# Mutational analysis of a minibinder against a bacterial thermonuclease family protein

The target was a bacterial protein of the thermonuclease family, or possibly one domain of it. The binding site was a largely helical surface with a hydrophobic centre, bordered by charged side chains.

Target sequence: LTGDSWSADAVTYRLYGVQACLRGTSFTNGHGLKRDCGEASLAMLVALTRDLRPQCYNAVEVPQTRTIFVFCAAIPTTGAGAGSRIDLGTALIATGFAFASLKPDGQPVHPPYWVAQEIAAQSKAGLWAFADLPDPNAIILKT

Starting minibinder, 70 residues: NISLEELKKLSDLSDKQWKEFIKQIKEYQKKNGSGPSAIFLIALAKKFKLGPDVLIDFIKFFLDEDKINF

This is the structural model for those sequences.
């Protein structure tokens, strides 16, 4: 669906505290071309999920909208970081392809993700390298 | 489908940089028996200073399993 969600058995699963870039918003690349920001977030989610094969567990259930917010993590047995827990939300945000969700009052939904975002922003990781990055938190205040 | 030649053009890498970039991917594939992971591609893109949009195009390219033997 998006860079922070997917569907299974008529249920929408969303990463708790993670906000992907919105489909239909754009950034301008180094060649002056506009690229869809949500597509970039989605591609990274798909790639990391394939690589990590994380297990997910429920954080918050919202039956009204058939939505389950989850945390997903993996402990890789091979490769870089073998034996260390890798949180999918942290990986997306630290690489600069997702954002920390904010509550309506502007405070982060999950403070560790906000810290990861500040580091990514400071280092201009991922999408933060683009000056016209369309900040989804300013657009979405639905949680 | 974007081709490997189109990716080279988008990367703005010199011929020398491109050969080294491809060499490291091929070394990864030989060592691991699989196409490059997203984390490896992120690290490589940082080393060669590729734009993040180009990184995403490479990630999409290597998600296609038919591309693991180039």
């Amino acid at each position: 669906l998006t860079g922070d969600s997917w569907s299974a058995d008529a249920v929408t699963y969303r990463l708790y505290g993670v906000q992907a870039c919105l489909r239909g918003t754009s950034f301008t690349n180094g060649h002056g071309l506009k690229r869809d920001c949500g597509e970039a977030s989605l591609a990274m989610l798909v790639a990391l999920t394939r690589d990590l094969r994380p297990q997910c567990y429920n954080a918050v259930e919202v039956p009204q909208t058939r939505t389950i917010f989850v945390f997903c993590a993996a402990i890789p047995t091979t490769g870089a970081g073998a034996g260390s827990r890798i949180d999918l939300g942290t990986a997306l945000i630290a690489t600069g392809f997702a954002f920390a969700s904010l509550k309506p009052d502007g405070q982060p939904v999950h403070p560790p993700y906000w810290v990861a975002q500040e580091i990514a922003a400071q280092s201009k990781a991922g999408l933060w390298a683009f000056a016209d990055l369309p900040d989804p938190n300013a657009i979405i205040l639905k949680t | 489908n974007i081709s490997l030649e189109e990716l080279k053009k988008l990367s703005d890498l010199s011929d020398k940089q491109w050969k080294e970039f491809i060499k490291q991917i091929k070394e990864y594939q030989k060592k691991n028996g699989s196409g490059p992971s997203a984390i490896f591609l992120i690290a490589l893109a940082k080393k060669f200073k590729l734009g993040p949009d180009v990184l995403i195009d490479f990630i999409k390219f290597f998600l296609d399993e038919d591309k693991i033997n180039f």

The binder engaged this site mainly through helices 3 and 4. All structures and effects on binding were computed rather than measured. Each design was made from, and compared with, the best sequence so far, termed the template.

## 1. S37T

Binder S37, in the loop before helix 3, rested against target D51. Mutation to threonine left predicted binding essentially unchanged, and the template was kept. T37 made the same contact, suggesting that its extra methyl group added little.

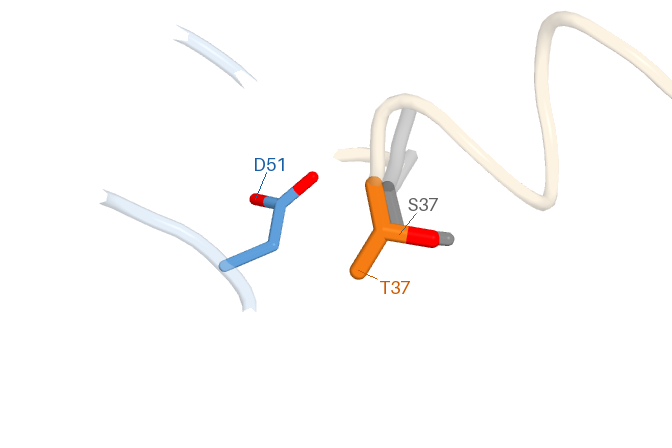
S37T beside target D51, with the old side chain in gray, the new one in orange and the target in blue. Throughout, dashed lines are the polar contacts of just the one model drawn; the description keeps to bonds found in a majority of the models.

## 2. D57E and I59V

In binder helix 4, D57 formed a salt bridge with target R35, and I59 lay against target M44. The mutations were predicted to weaken binding. E57 preserved the bridge, but V59 only grazed the target, and binder I56 lost contact with target A43. Looser packing was a plausible cause, although neither mutation was tested alone.

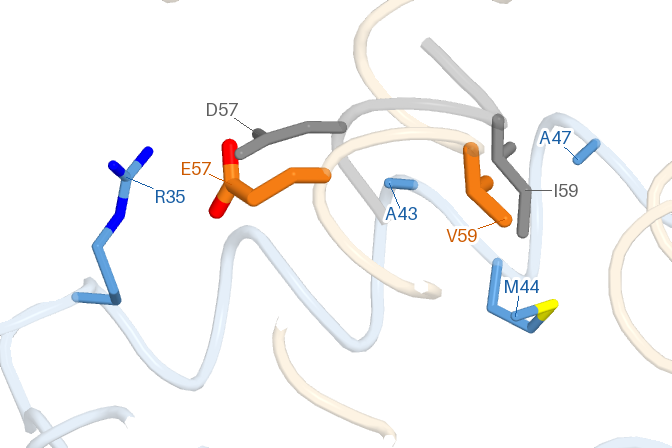
D57E and I59V with target R35, A43, M44 and A47.

## 3. I42S and P52N

Binder I42, in helix 3, touched target M44 and T95, while P52, in helix 4, met target G126, A129 and F130. The result was a predicted loss. The binder could not be placed reliably, perhaps because polar side chains suited these largely nonpolar patches poorly.

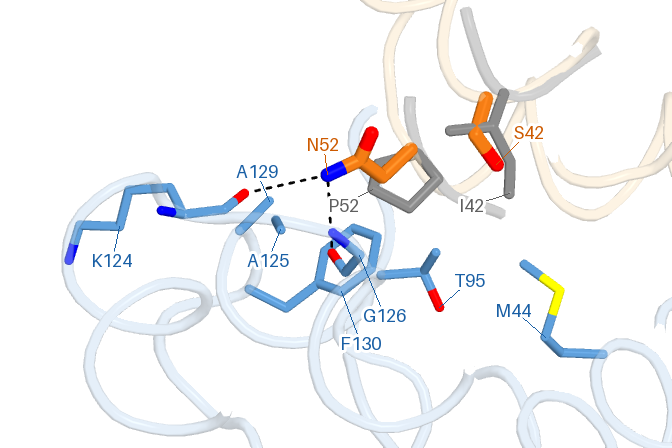
I42S and P52N near target M44, T95, G126, A129 and F130.

## 4. P52A

Alanine replaced the binder proline that lay against target G126, A129 and F130. Predicted binding was about the same, so the template stood. A52 contacted target F97, G126 and F130, suggesting that another small nonpolar residue could fill this space.

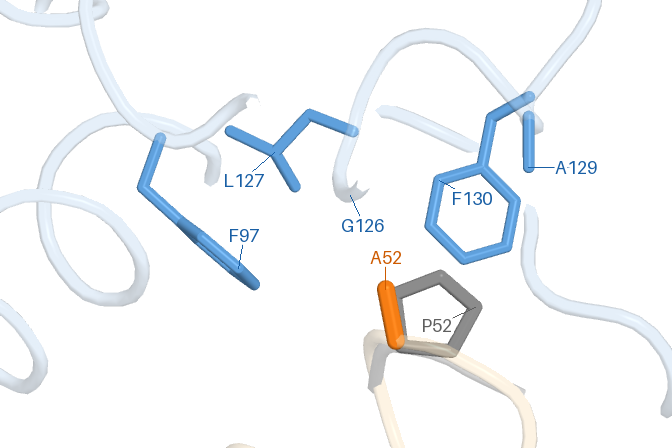
P52A among target F97, G126, A129 and F130.

## 5. D53Y and D57E

In helix 4, binder D53 contacted target F27 and F130 and hydrogen-bonded to target N29, while D57 paired with target R35. A large predicted loss followed their replacement, with no dependable model of the complex. Tyrosine may have been too bulky, though the longer glutamate could also have contributed.

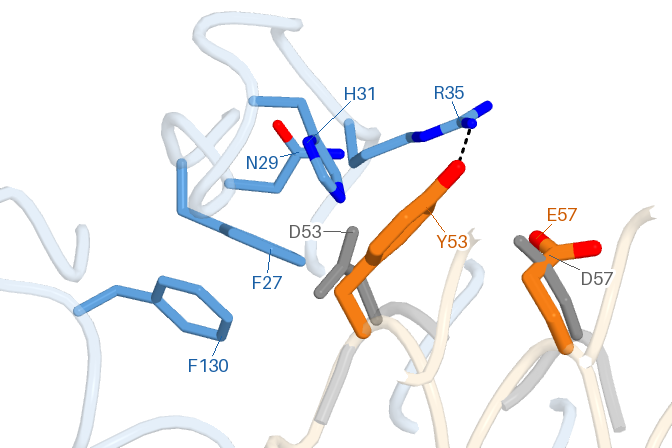
D53Y and D57E with target F27, N29, R35 and F130.

## 6. A38F and I59M

Binder A38, in helix 3, sat against target A47 and made a backbone hydrogen bond to target D51; I59 touched target M44. This design was predicted to impair binding severely, and its bound position was uncertain. Phenylalanine may have crowded the closely apposed helices, but its effect could not be separated from that of methionine.

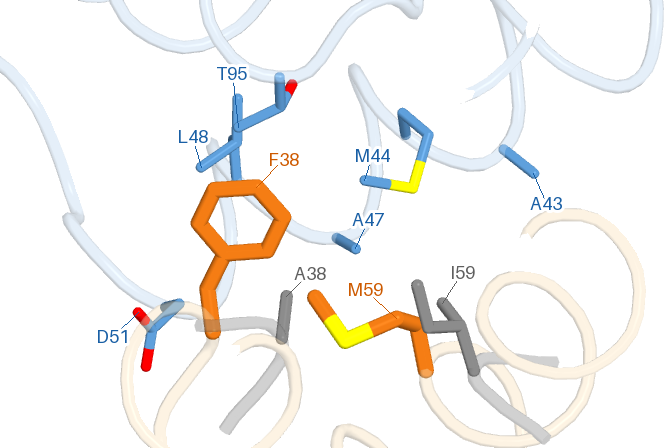
A38F and I59M facing target M44, A47, L48 and D51.

## 7. D53N and I56H

Binder D53 hydrogen-bonded to target N29, and I56, a turn further along helix 4, nestled against target A40, A43 and F97. Predicted binding weakened sharply, and no reliable arrangement emerged. Removing a negative charge near target R35 and burying a polar ring were both possible causes.

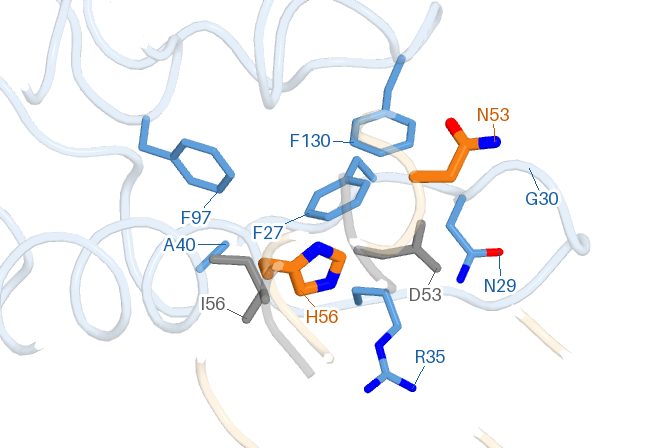
D53N and I56H with target N29, R35, A40 and F97.

## 8. I2K and I39M

Binder I2, in the N-terminal loop, had no consistent partner, whereas I39 in helix 3 touched target L48. The pair gave a predicted gain and became the template. M39 reached target T95 as well as L48, while K2 lay near the similarly charged target R35. Better packing by the flexible methionine was a plausible explanation, but neither mutation was isolated.

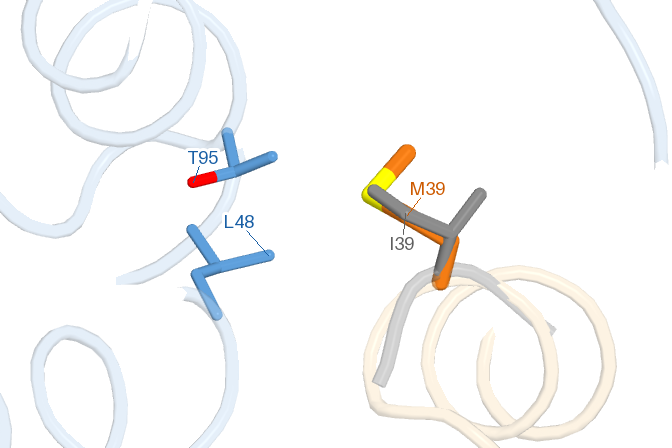
I39M beside target L48 and T95.

## 9. I59A

Binder I59, which contacted target M44, was shortened to alanine. This single mutation produced a large predicted loss. A59 merely brushed target A47, and binder L63 lost target V46. Binder A38 and I56 gained contacts with target L48 and M44, respectively, but apparently could not replace the missing hydrophobic bulk.

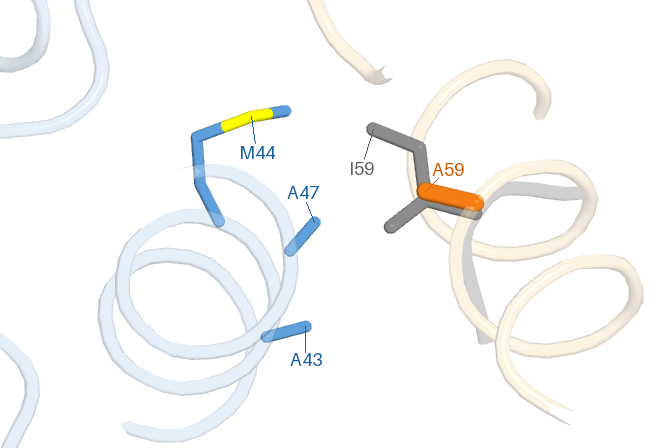
I59A opposite target A43, M44 and A47.

## 10. I42H and D57A

Binder I42 lay on target M44 and T95, and D57 formed its salt bridge with target R35. Mutating both was predicted to weaken binding greatly. No trustworthy complex was obtained, but alanine could not have kept the bridge, and histidine was probably a poorer partner for the target methionine.

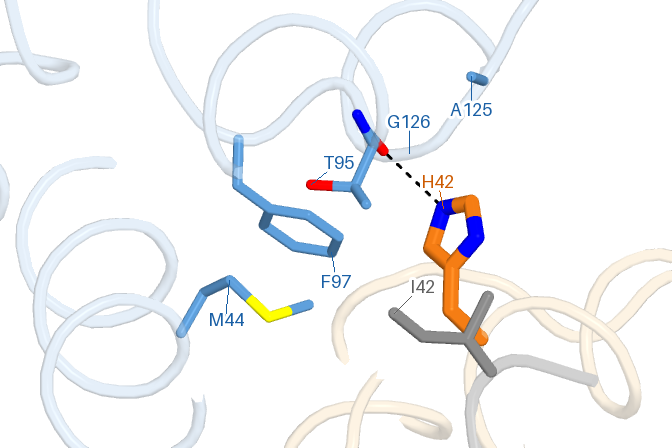
I42H near target M44, T95 and F97.

## 11. I42F and P52L

Larger hydrophobic residues replaced binder I42, next to target M44 and T95, and P52, next to target G126, A129 and F130. The predicted loss was large. F42 exchanged target M44 for F97, and L52 spread onto target F27, F97 and L127. Binder D53 lost target F27 and F130, and I56 lost target A43, suggesting that the added bulk displaced helix 4.

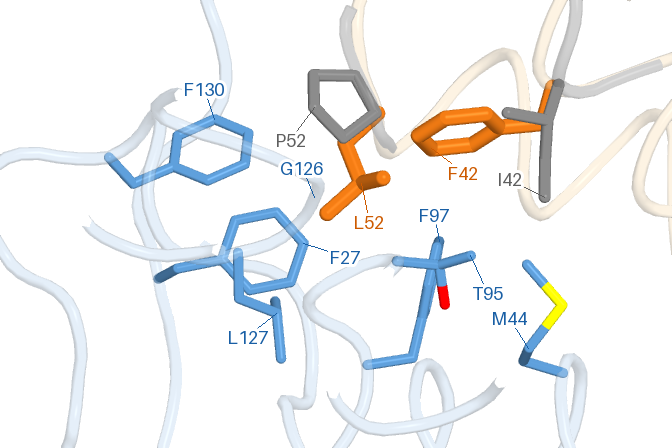
I42F and P52L among target F27, M44, T95, F97 and F130.

## 12. G35T and S37T

In the loop before helix 3, binder G35 had no stable contact, and S37 now only skimmed target D51. The two threonines were predicted to improve binding and were carried forward. T35 hydrogen-bonded to target R50 and T37 settled against target D51. Binder K60 no longer lay near target R35, and A38 lost target A47. Since S37T had been neutral earlier, the new hydrogen bond may have mattered, though G35T was never tested alone.

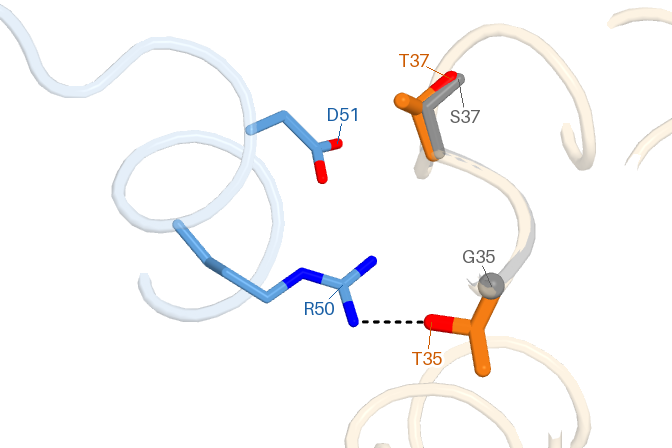
G35T and S37T beside target R50 and D51.

## 13. D12N and A38L

Binder loop residue D12 hydrogen-bonded to target H31, as did the A38 backbone to target D51. These mutations were predicted to impair binding markedly. N12 scarcely reached target H31. L38 contacted target M44, A47 and L48, but binder M39 and I42 lost their packing, as though leucine had wedged helix 3 away.

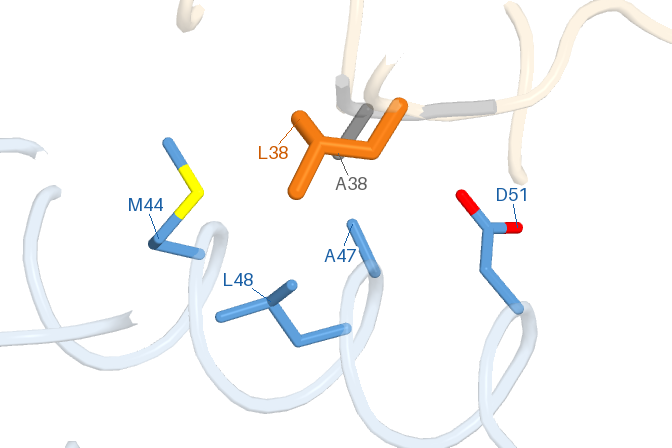
A38L with target M44, A47, L48 and D51.

## 14. A38K and E65N

Binder A38 held target D51 through its backbone, and E65, in helix 4, formed a salt bridge with target R50. A large predicted loss resulted, leaving the binding geometry unresolved. A long, charged lysine may have fitted poorly between the helices; the contribution of E65N was unknown.

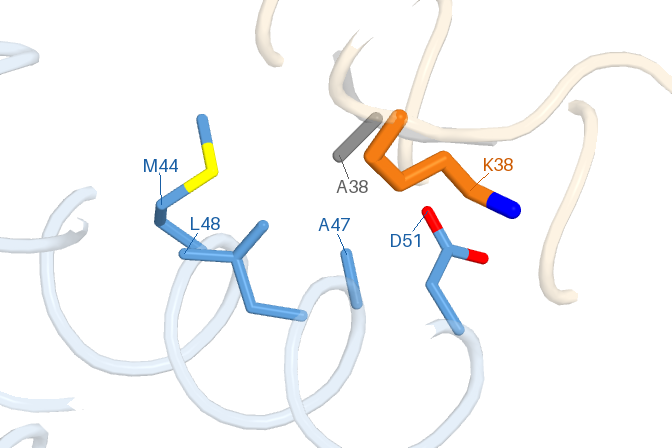
A38K near target M44, A47, L48 and D51.

## 15. K2E and P52F

Binder K2 lay near target R35, and P52 rested on target G126, A129 and F130. Predicted binding fell steeply with this pair. E2 found no lasting partner. F52 reached target F27, F97 and L127, but binder D53 lost target F27 and F130, and L55 lost target F97. Despite new contacts elsewhere, a large residue at position 52 again appeared to dislodge its neighbours.

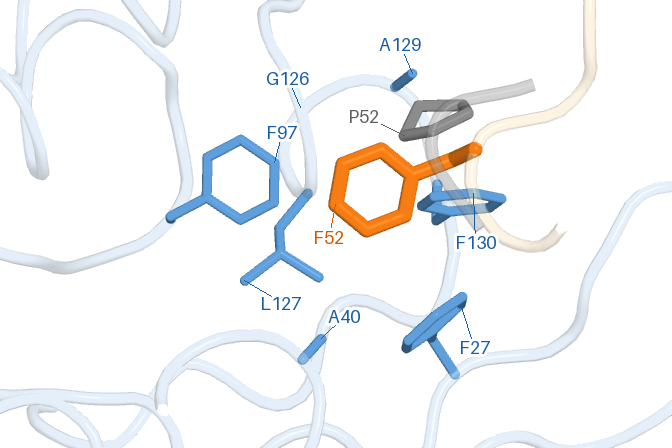
P52F among target F27, F97, G126, L127 and F130.

## 16. E65Q

Glutamine replaced binder E65, removing the charge that paired with target R50. The mutation was predicted to strengthen binding and entered the template. Q65 made no persistent contact, and the binder F62 backbone lost its hydrogen bond to target R50. Instead, binder D66 formed a salt bridge with that arginine, I68 leaned against it, and F70 reached target L42. The gain probably arose indirectly, through rearrangement of the binder's C-terminus.

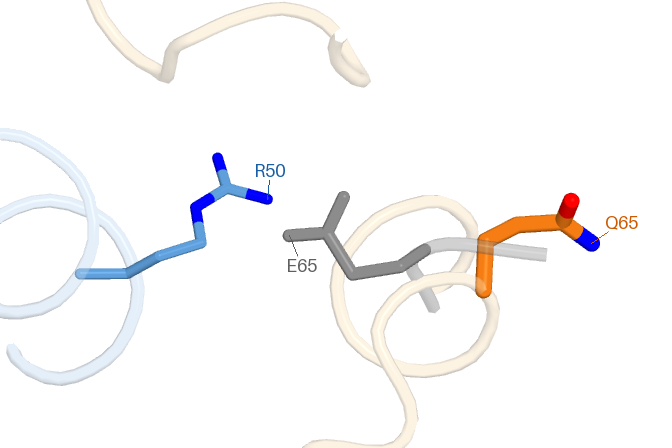
E65Q with target R50.

## 17. L63F and F70Y

Binder L63, in helix 4, contacted target V46, A47 and R50, while the terminal F70 covered target L42, A43 and V46. The outcome was a large predicted loss. F63 lost target V46 and Y70 disengaged, although binder A38 regained target A47 and K60 paired with target E39. The bulkier ring, the added hydroxyl or both may have disrupted packing around target V46.

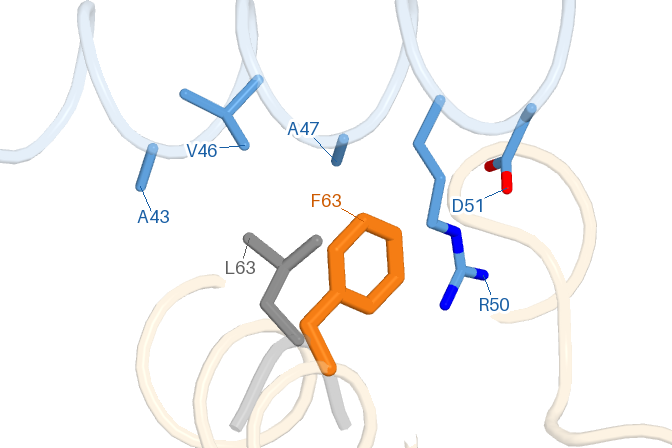
L63F facing target V46, A47 and R50.

## 18. P36D and D53Y

The backbone of binder loop residue P36 hydrogen-bonded to target R50. Binder D53 contacted target F27, N29 and F130 and formed a salt bridge with target R35. The mutations were predicted to weaken binding substantially, and the complex could not be modelled with confidence. Tyrosine may have disrupted this network, or the new aspartate may have been repelled by target D51.

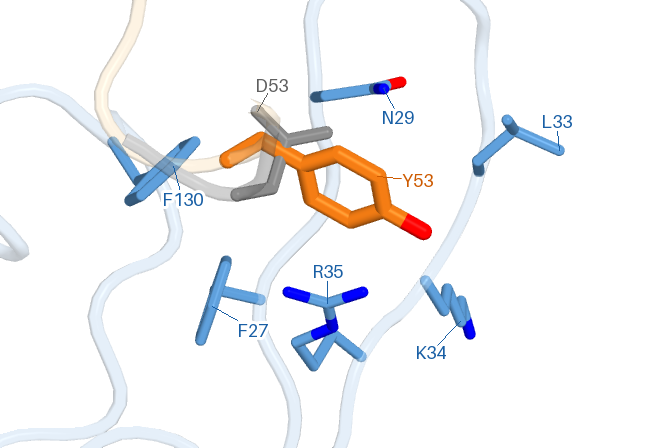
D53Y near target F27, N29, R35 and F130.

## The final design and the preferences of the site

Design 16 was the best overall. It carried I2K, G35T, S37T, I39M and E65Q, which together gave a large predicted gain over the start and a confidently modelled interface.

Final sequence: NKSLEELKKLSDLSDKQWKEFIKQIKEYQKKNGSTPTAMFLIALAKKFKLGPDVLIDFIKFFLDQDKINF

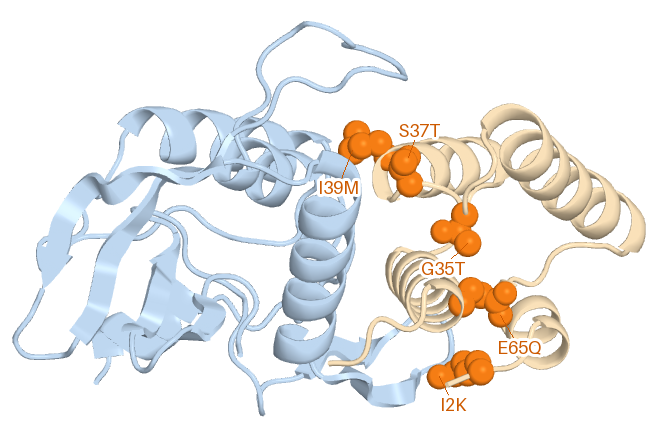
The final complex, with the target in pale blue, the binder in pale orange and side chains that differ from the start as orange spheres.

The predictions favored a hydrophobic core of binder M39, I42, L55, I56, I59 and L63, set against the target helix spanning A40 to R50 and the nearby T95 and F97. Binder F70 extended this surface. Position 59 needed a sizeable aliphatic side chain, whereas the preferred residues were small at positions 38 (alanine) and 52 (proline or alanine).

At the rim, they favored binder aspartates 53 and 57 facing target R35, threonines 35 and 37 beside target R50 and D51, and a neutral glutamine at 65, with binder D66 pairing with target R50. They disfavored truncating binder I59 and, on the less certain evidence of paired mutations, bulky residues at 38, 52 or 53, polar residues at 42 or 56, aromatic rings at 42 or 63, and tyrosine at 70.